Engineer: The target is the dinitrogenase iron-molybdenum cofactor biosynthesis domain-containing protein from Anaerocolumna jejuensis DSM 15929.

Target sequence: MSYRVGFASIDGAVVDEHFGSARYWQIYDIDAKETFVETRKTAAKCAGHCEGGFDHILAVLDDCDALFVSRIGESAAAVMIAKGKRVFEAQGAVEDIIAELIENDYWSMSHGSDI

Starting nanobody, numbered sequentially: QVQLVESGGGLVQPGGSLRLSCAASGFYVDIKTMGWYRQAPGKQRELVARFFSDLFSEYADSVKGRFTISGDNAKNTVYLQMNSLKPEDTAVYYCNAKIRISPNSRRTANYWGQGTQVTVSS

Predicted starting complex, target first:
Amino acid sequence: MSYRVGFASIDGAVVDEHFGSARYWQIYDIDAKETFVETRKTAAKCAGHCEGGFDHILAVLDDCDALFVSRIGESAAAVMIAKGKRVFEAQGAVEDIIAELIENDYWSMSHGSDI
Amino acid sequence: QVQLVESGGGLVQPGGSLRLSCAASGFYVDIKTMGWYRQAPGKQRELVARFFSDLFSEYADSVKGRFTISGDNAKNTVYLQMNSLKPEDTAVYYCNAKIRISPNSRRTANYWGQGTQVTVSS
């Protein structure tokens, strides 16, 4: 069973964008191996003028189970988590994060409790 | 045998800060995750923050922006900096780690500390 993850990454090499200003998301399906799905765009132009508006980003990332960003603010994190997503702050290479996800059984971690 | 030892808990006023530490000792190959859970009276134990192999971290929504997890892999130690503490943060805080203890197996086991009390009250 695969998980869909989104990396806030301009070119797919490193996680390098903050959630609130992210323009590009690299979408992968992860199980025993990774499968690149597509690059999605978000409207960073609303940053600072579209206060509290998460509707666009939620629609773009609706199918993602987890998000990896360089930084996320507390109100944004709360909204994403409330929609059932896991949110991670990360830096460094996308391929290193993917390798870690595949090597380790983090997929059996359930949200809301330590099982 | 692996042991996790927490320290740094105590009594603090609302708005105050505390720093928890957890050190792993004993024989092991590597530590895959280290993190903090908490349990308030009458509630289930819940994740607070978790640190994954020095690559990424995860936070409960109730603490994001106020708490920071950090680690020192060379010392096998994880820290939880807790700022802007609220009465609802009152709980026993437990260190947790997933640790691989045999070079011949990829299998990990969960290890838990004894817990350290954090009390936030006026």
């Amino acid at each position: 069973m695969s998980y869909r993850v989104g990396f806030a990454s301009i070119d797919g090499a490193v996680v390098d964008e903050h959630f609130g200003s992210a323009r590009y998301w690299q979408i992968y399906d992860i199980d025993a191996k990774e499968t690149f799905v597509e690059t999605r765009k978000t409207a960073a132009k609303c940053a600072g003028h579209c206060e509290g508006g998460f509707d666009h980003i939620l629609a773009v990332l609706d199918d993602c189970d987890a998000l990896f960003v360089s930084r996320i603010g507390e109100s944004a994190a709360a909204v994403m988590i409330a929609k059932g997503k896991r949110v991670f702050e990360a830096q460094g290479a996308v391929e290193d994060i993917i390798a870690e996800l595949i090597e380790n059984d983090y997929w059996s971690m359930s949200h809301g409790s330590d099982i | 045998q692996v042991q996790l030892v927490e320290s740094g808990g105590g009594l603090v006023q609302p708005g105050g800060s505390l720093r928890l530490s957890c050190a792993a000792s004993g024989f092991y190959v590597d530590i895959k995750t280290m993190g903090w859970y908490r349990q308030a009276p009458g509630k289930q134990r819940e994740l607070v923050a978790r640190f994954f192999s020095d690559l990424f971290s995860e936070y409960a929504d109730s603490v994001k922006g106020r708490f920071t997890i950090s680690g020192d892999n060379a010392k096998n130690t994880v820290y939880l900096q807790m700022n802007s503490l609220k009465p609802e943060d009152t709980a026993v805080y437990y260190c947790n780690a997933k640790i691989r203890i045999s070079p011949n197996s990829r299998r990990t086991a969960n290890y838990w500390g004894q817990g350290t009390q954090v009390t936030v009250s006026s």

All structures and effects on binding here are computed predictions, not measurements.

The first candidate has isoleucine in place of Ser53, phenylalanine in place of Leu55 and tryptophan in place of Tyr59, all in CDR2. What changes?

Analyst: Ser53 hydrogen-bonds to target Glu100, Leu55 rests against target Asp96 and Glu100, and Tyr59 grazes target Ile81 and Glu89. The candidate ranks far lower, with no reliable binding geometry. Three larger side chains may crowd the interface.

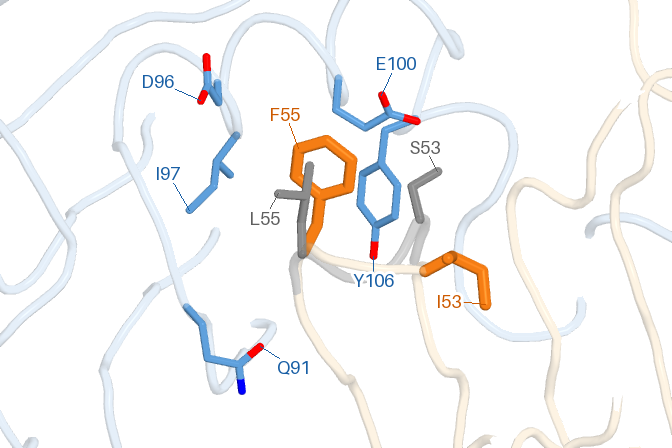
Phenylalanine in place of Leu55 and isoleucine in place of Ser53 near target Asp96 and Glu100, with old side chains gray, new ones orange and target residues blue. Each close-up shows one of several predicted models, with close polar atoms joined by dashes; some don't hold up in repeat predictions, and the text doesn't count them.

Engineer: What about aspartate in place of Ser53, isoleucine in place of Leu55 and tyrosine in place of Phe56?

Analyst: The first two residues meet target Glu100, as does Phe56, which also nestles among target Phe68, Phe88, Ala90 and Ile97. The modelled interaction gets much weaker, and the placement becomes uncertain. Aspartate could repel Glu100, though any of the mutations might contribute.

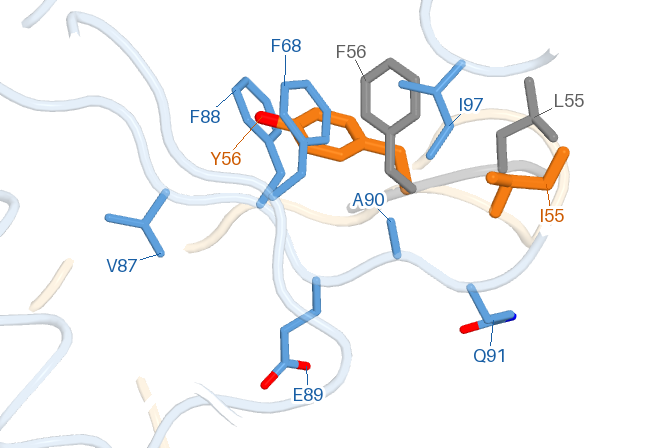
Tyrosine in place of Phe56 and isoleucine in place of Leu55, overlaid on the reference pose near target Phe88 and Ile97.

Engineer: And tyrosine in place of Glu58, in CDR2?

Analyst: Glu58 forms a salt bridge with target Arg86 and touches target Phe88. This is expected to be a much weaker binder, with no dependable pose. Tyrosine cannot supply the negative charge, which probably matters because the binder's own Arg50 also lies near Arg86.

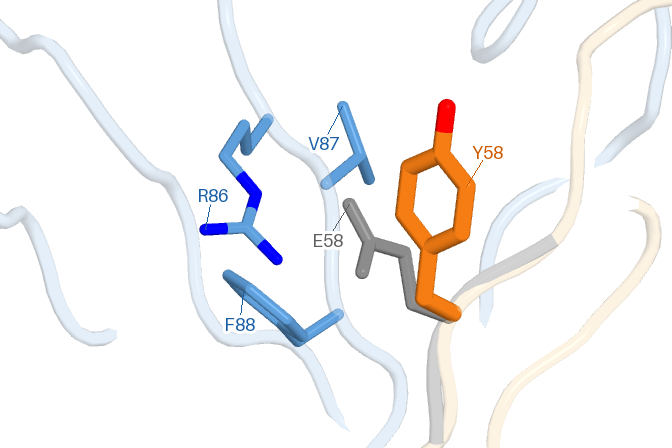
Tyrosine in place of Glu58, overlaid on the reference pose beside target Arg86 and Phe88.

Engineer: In CDR3, how does leucine in place of Lys98 fare?

Analyst: Lys98 only brushes target Asp105 and Met109. The candidate ranks higher and becomes the reference. Leucine lightly touches target Tyr106 and Met109, while binder Lys32 gains contact with Tyr106 and binder Phe56 loses contact with target Glu100. An uncharged side chain may suit this hydrophobic neighborhood, but such faint contacts explain little.

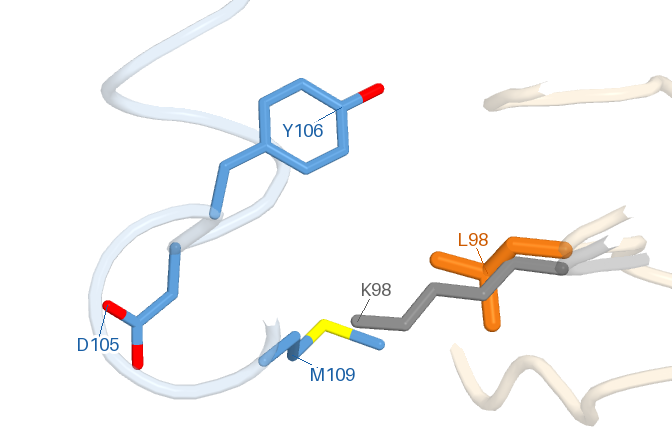
Leucine in place of Lys98 near target Asp105, Tyr106 and Met109.

Engineer: Valine in place of Thr108, in the same loop?

Analyst: Thr108 has no persistent contact with the target. The modelled interaction is essentially unchanged. Valine finds no steady partner either, so the reference keeps threonine.

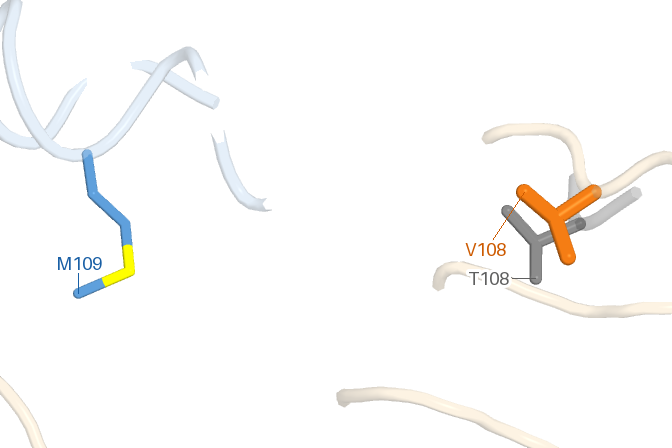
Valine in place of Thr108, shown with target Met109.

Engineer: What comes of tyrosine in place of Phe52 and arginine in place of Ser53, in CDR2?

Analyst: Phe52 lies against target Phe88 and Tyr106, and Ser53 hydrogen-bonds to target Glu100. The modelled interaction gets stronger, so both mutations enter the reference. Tyrosine keeps the aromatic contacts and adds a hydrogen bond to target Arg86. Arginine forms a salt bridge with Glu100, which binder Phe56 touches again. Either new polar link could account for the gain.

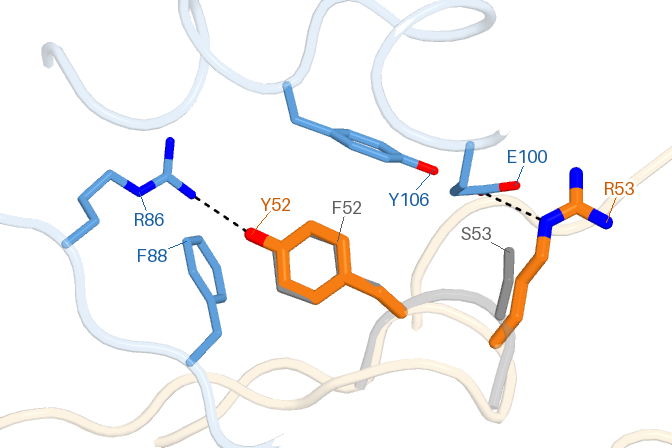
Tyrosine in place of Phe52 and arginine in place of Ser53, with target Arg86, Phe88, Glu100 and Tyr106.

Engineer: Suppose we have isoleucine in place of Thr33, in CDR1, and serine in place of Arg53?

Analyst: Thr33 touches target Tyr106, and Arg53 pairs with target Glu100. This ranks far lower. Isoleucine still meets Tyr106, serine hydrogen-bonds to Glu100, and binder Phe56 trades Glu100 for target Leu101. These modest changes don't readily explain so large a drop.

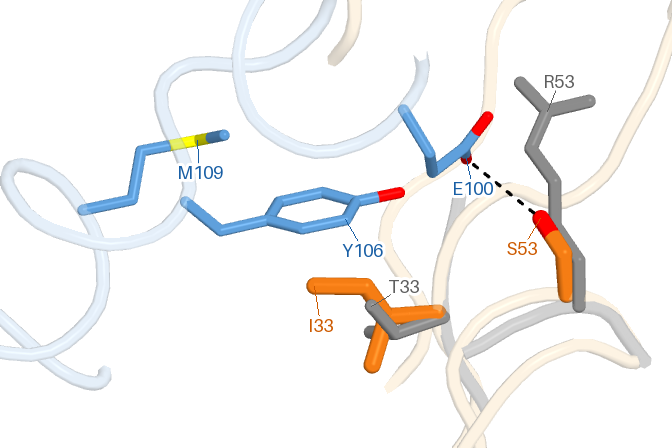
Serine in place of Arg53 and isoleucine in place of Thr33 near target Glu100 and Tyr106.

Engineer: How about phenylalanine in place of Tyr52, asparagine in place of Arg53 and alanine in place of Ser57?

Analyst: Tyr52 bonds to target Arg86, Arg53 to target Glu100, and Ser57's backbone to that of target Glu89. A weaker binder is expected. Alanine preserves the backbone bond, but phenylalanine loses the Arg86 link and asparagine offers Glu100 a hydrogen bond without a charge. Those losses may contribute.

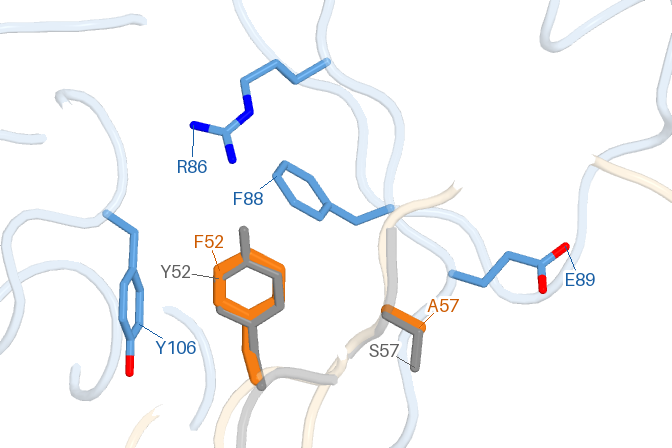
Phenylalanine in place of Tyr52 and alanine in place of Ser57 beside target Arg86, Phe88 and Glu89.

Engineer: What does alanine in place of Phe56 do alone?

Analyst: Phe56 contacts target Phe68, Phe88, Ala90, Ile97 and Glu100. The modelled interaction gets much weaker. Alanine reaches only Phe88 and Ala90, probably leaving a largely hydrophobic pocket underfilled.

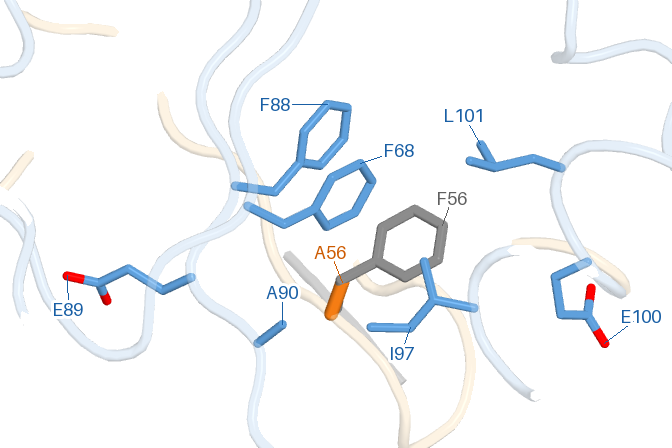
Alanine in place of Phe56 among target Phe68, Phe88, Ala90 and Ile97.

Engineer: And tyrosine in place of Phe56, by itself?

Analyst: Against phenylalanine in that same pocket, it ranks far lower. Tyrosine retains the hydrophobic contacts, though not the one with target Glu100. The likely difficulty is its hydroxyl, which needs extra room and is costly to bury without a hydrogen-bond partner.

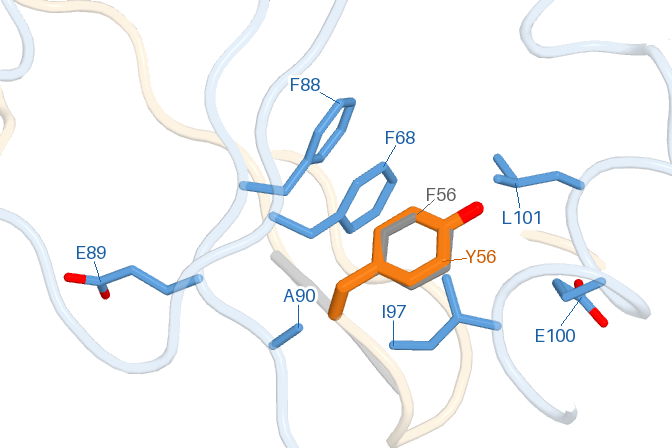
Tyrosine in place of Phe56 among target Phe68, Phe88, Ile97 and Glu100.

Engineer: What happens with serine in place of Thr33 and tyrosine in place of Arg53?

Analyst: The old residues engage target Tyr106 and Glu100, respectively. The candidate is expected to be a much weaker binder. Neither replacement holds a steady contact, and binder Tyr52 loses target Arg86 and Phe88, suggesting that the disturbance spreads to neighboring residues.

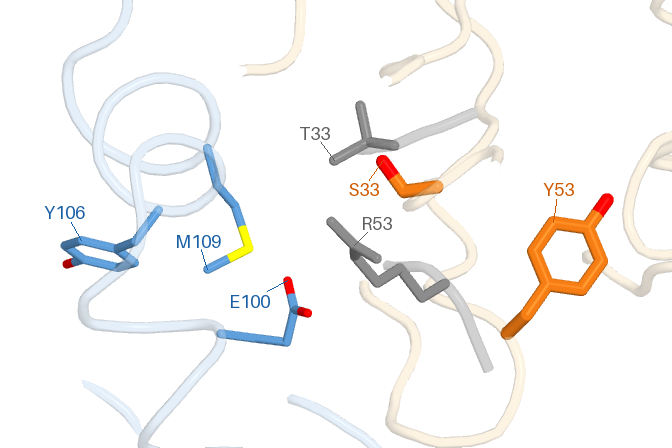
Tyrosine in place of Arg53 and serine in place of Thr33 near target Glu100 and Tyr106.

Engineer: Take lysine in place of Arg50, glutamate in place of Arg53 and glutamine in place of Glu58, all in CDR2.

Analyst: Arg50 touches target Met109 and sits near the similarly charged target Arg86. Arg53 and Glu58 form salt bridges with target Glu100 and Arg86. The modelled interaction gets far weaker, with no trustworthy arrangement. Removing both charge pairs while setting an acid near Glu100 is a plausible cause.

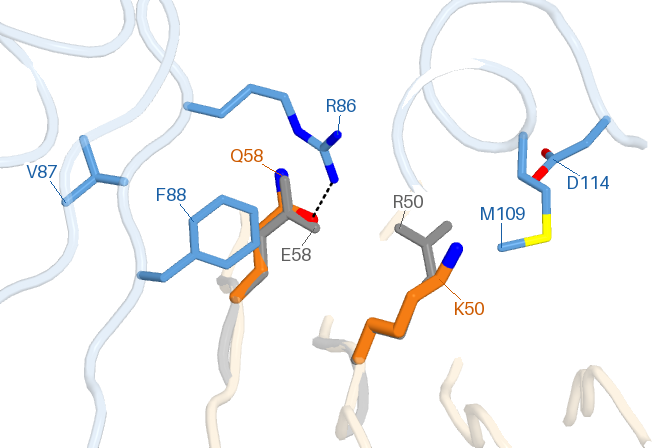
Glutamine in place of Glu58 and lysine in place of Arg50 near target Arg86, Phe88 and Met109.

Engineer: And glutamine in place of Tyr52, isoleucine in place of Phe56 and glycine in place of Ser57?

Analyst: Both rings contact target Phe88, and Ser57 pairs with target Glu89 through the backbone. The candidate ranks much lower and cannot be placed reliably. Losing the rings probably strips away hydrophobic contact, and glycine may loosen the loop.

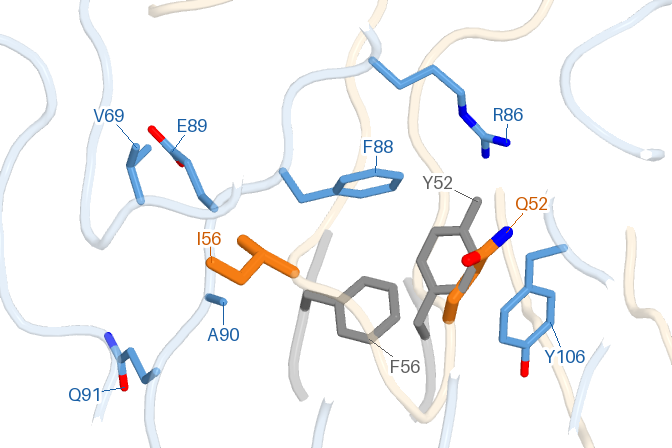
Isoleucine in place of Phe56 and glutamine in place of Tyr52, overlaid on the reference pose near target Arg86 and Phe88.

Engineer: What about serine in place of Arg53, with valine in place of Thr108 and proline in place of Asn110 in CDR3?

Analyst: Arg53 pairs with target Glu100, Thr108 has no steady partner, and Asn110 skims target Asp114. A stronger binder is expected, and all three mutations join the reference. Serine makes no lasting contact, but valine meets target Tyr106, proline meets target Met109, and binder Arg100 hydrogen-bonds to target Asn104. Binder Arg50 no longer sits near target Arg86, while binder Lys32 loses its salt bridge to target Glu103.

Valine alone was neutral, so proline may reshape CDR3 to bring it into play, though that is not isolated. The salt bridge from position 53 appears dispensable here.

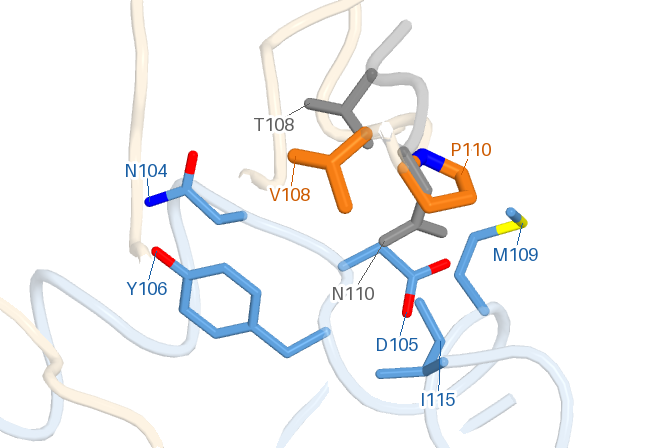
Valine in place of Thr108 and proline in place of Asn110 near target Tyr106 and Met109, with the old binder overlaid on the new pose.

Engineer: How do glutamate in place of Arg50, serine in place of Leu55 and alanine in place of Ser57 fare?

Analyst: Arg50 now has no steady target contact, Leu55 leans on target Asp96 and Glu100, and Ser57 bonds to target Glu89's backbone. This ranks far lower, and its pose is uncertain. Alanine kept that backbone bond earlier, so the lost leucine bulk or the charge reversal seems more suspect.

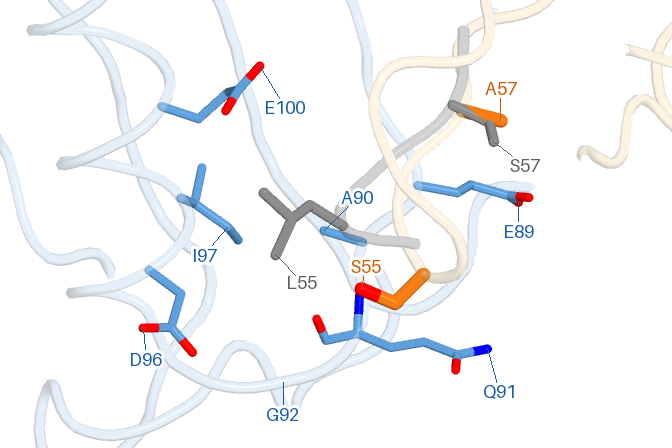
Serine in place of Leu55 and alanine in place of Ser57, overlaid on the reference pose near target Glu89, Asp96 and Glu100.

Engineer: And tyrosine in place of Lys32, in CDR1, with tyrosine in place of Leu55 and threonine in place of Phe56?

Analyst: Lys32 touches target Asn104 and Tyr106, Leu55 touches target Asp96 and Glu100, and Phe56 fills the hydrophobic pocket. The modelled interaction gets much weaker, leaving no convincing pose. Small, polar threonine probably fits that pocket poorly, although the tyrosines could also contribute.

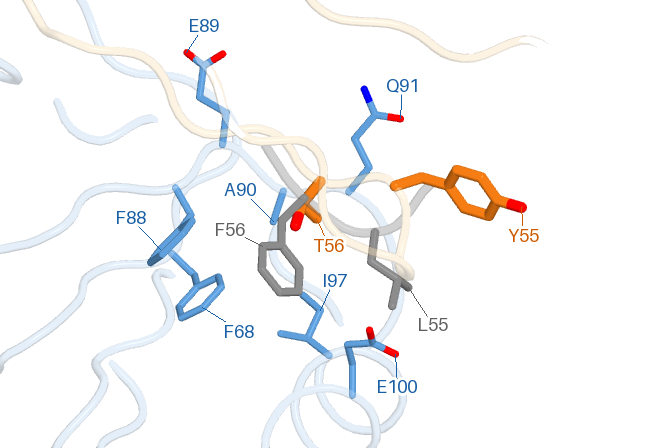
Threonine in place of Phe56 and tyrosine in place of Leu55, overlaid on the reference pose near target Phe88, Ile97 and Glu100.

Engineer: Which design comes out best overall?

Analyst: The reference carrying Tyr52, Leu98, Val108 and Pro110, with Ser53 restored. It ranks far higher than the start, and its interface is predicted with confidence.

Final sequence: QVQLVESGGGLVQPGGSLRLSCAASGFYVDIKTMGWYRQAPGKQRELVARFYSDLFSEYADSVKGRFTISGDNAKNTVYLQMNSLKPEDTAVYYCNALIRISPNSRRVAPYWGQGTQVTVSS

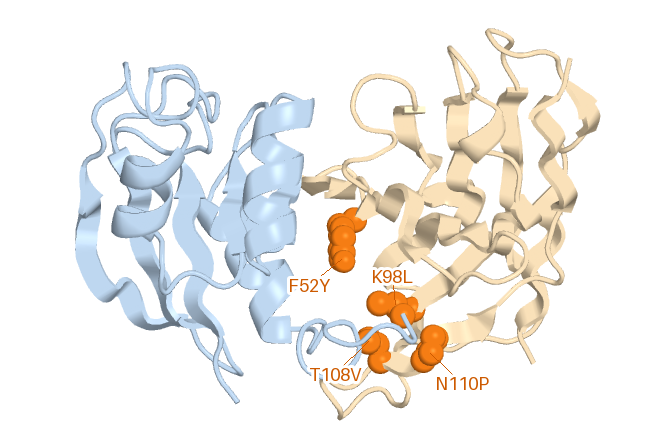
The whole final complex, with the target pale blue, the binder pale orange and side chains that differ from the start as orange spheres.

Engineer: What does this target want from a binder?

Analyst: The predictions favor a CDR2 anchored by Phe56 in the pocket of target Phe68, Phe88, Ala90 and Ile97. Binder Glu58 supplies a negative charge for target Arg86, Tyr52 offers that arginine a hydroxyl while contacting target Phe88 and Tyr106, and position 57 pairs with target Glu89 through its backbone. They also favor nonpolar CDR3 residues, Leu98, Val108 and Pro110, against target Tyr106 and Met109.

The predictions argue against shrinking Phe56, giving it a hydroxyl, or swapping Glu58 for tyrosine. Binder position 53 accommodates serine or arginine depending on context, while both candidates with an acid there rank far lower. Binder Thr33 and Leu55 look worth keeping, though their replacements only ever appear alongside other mutations.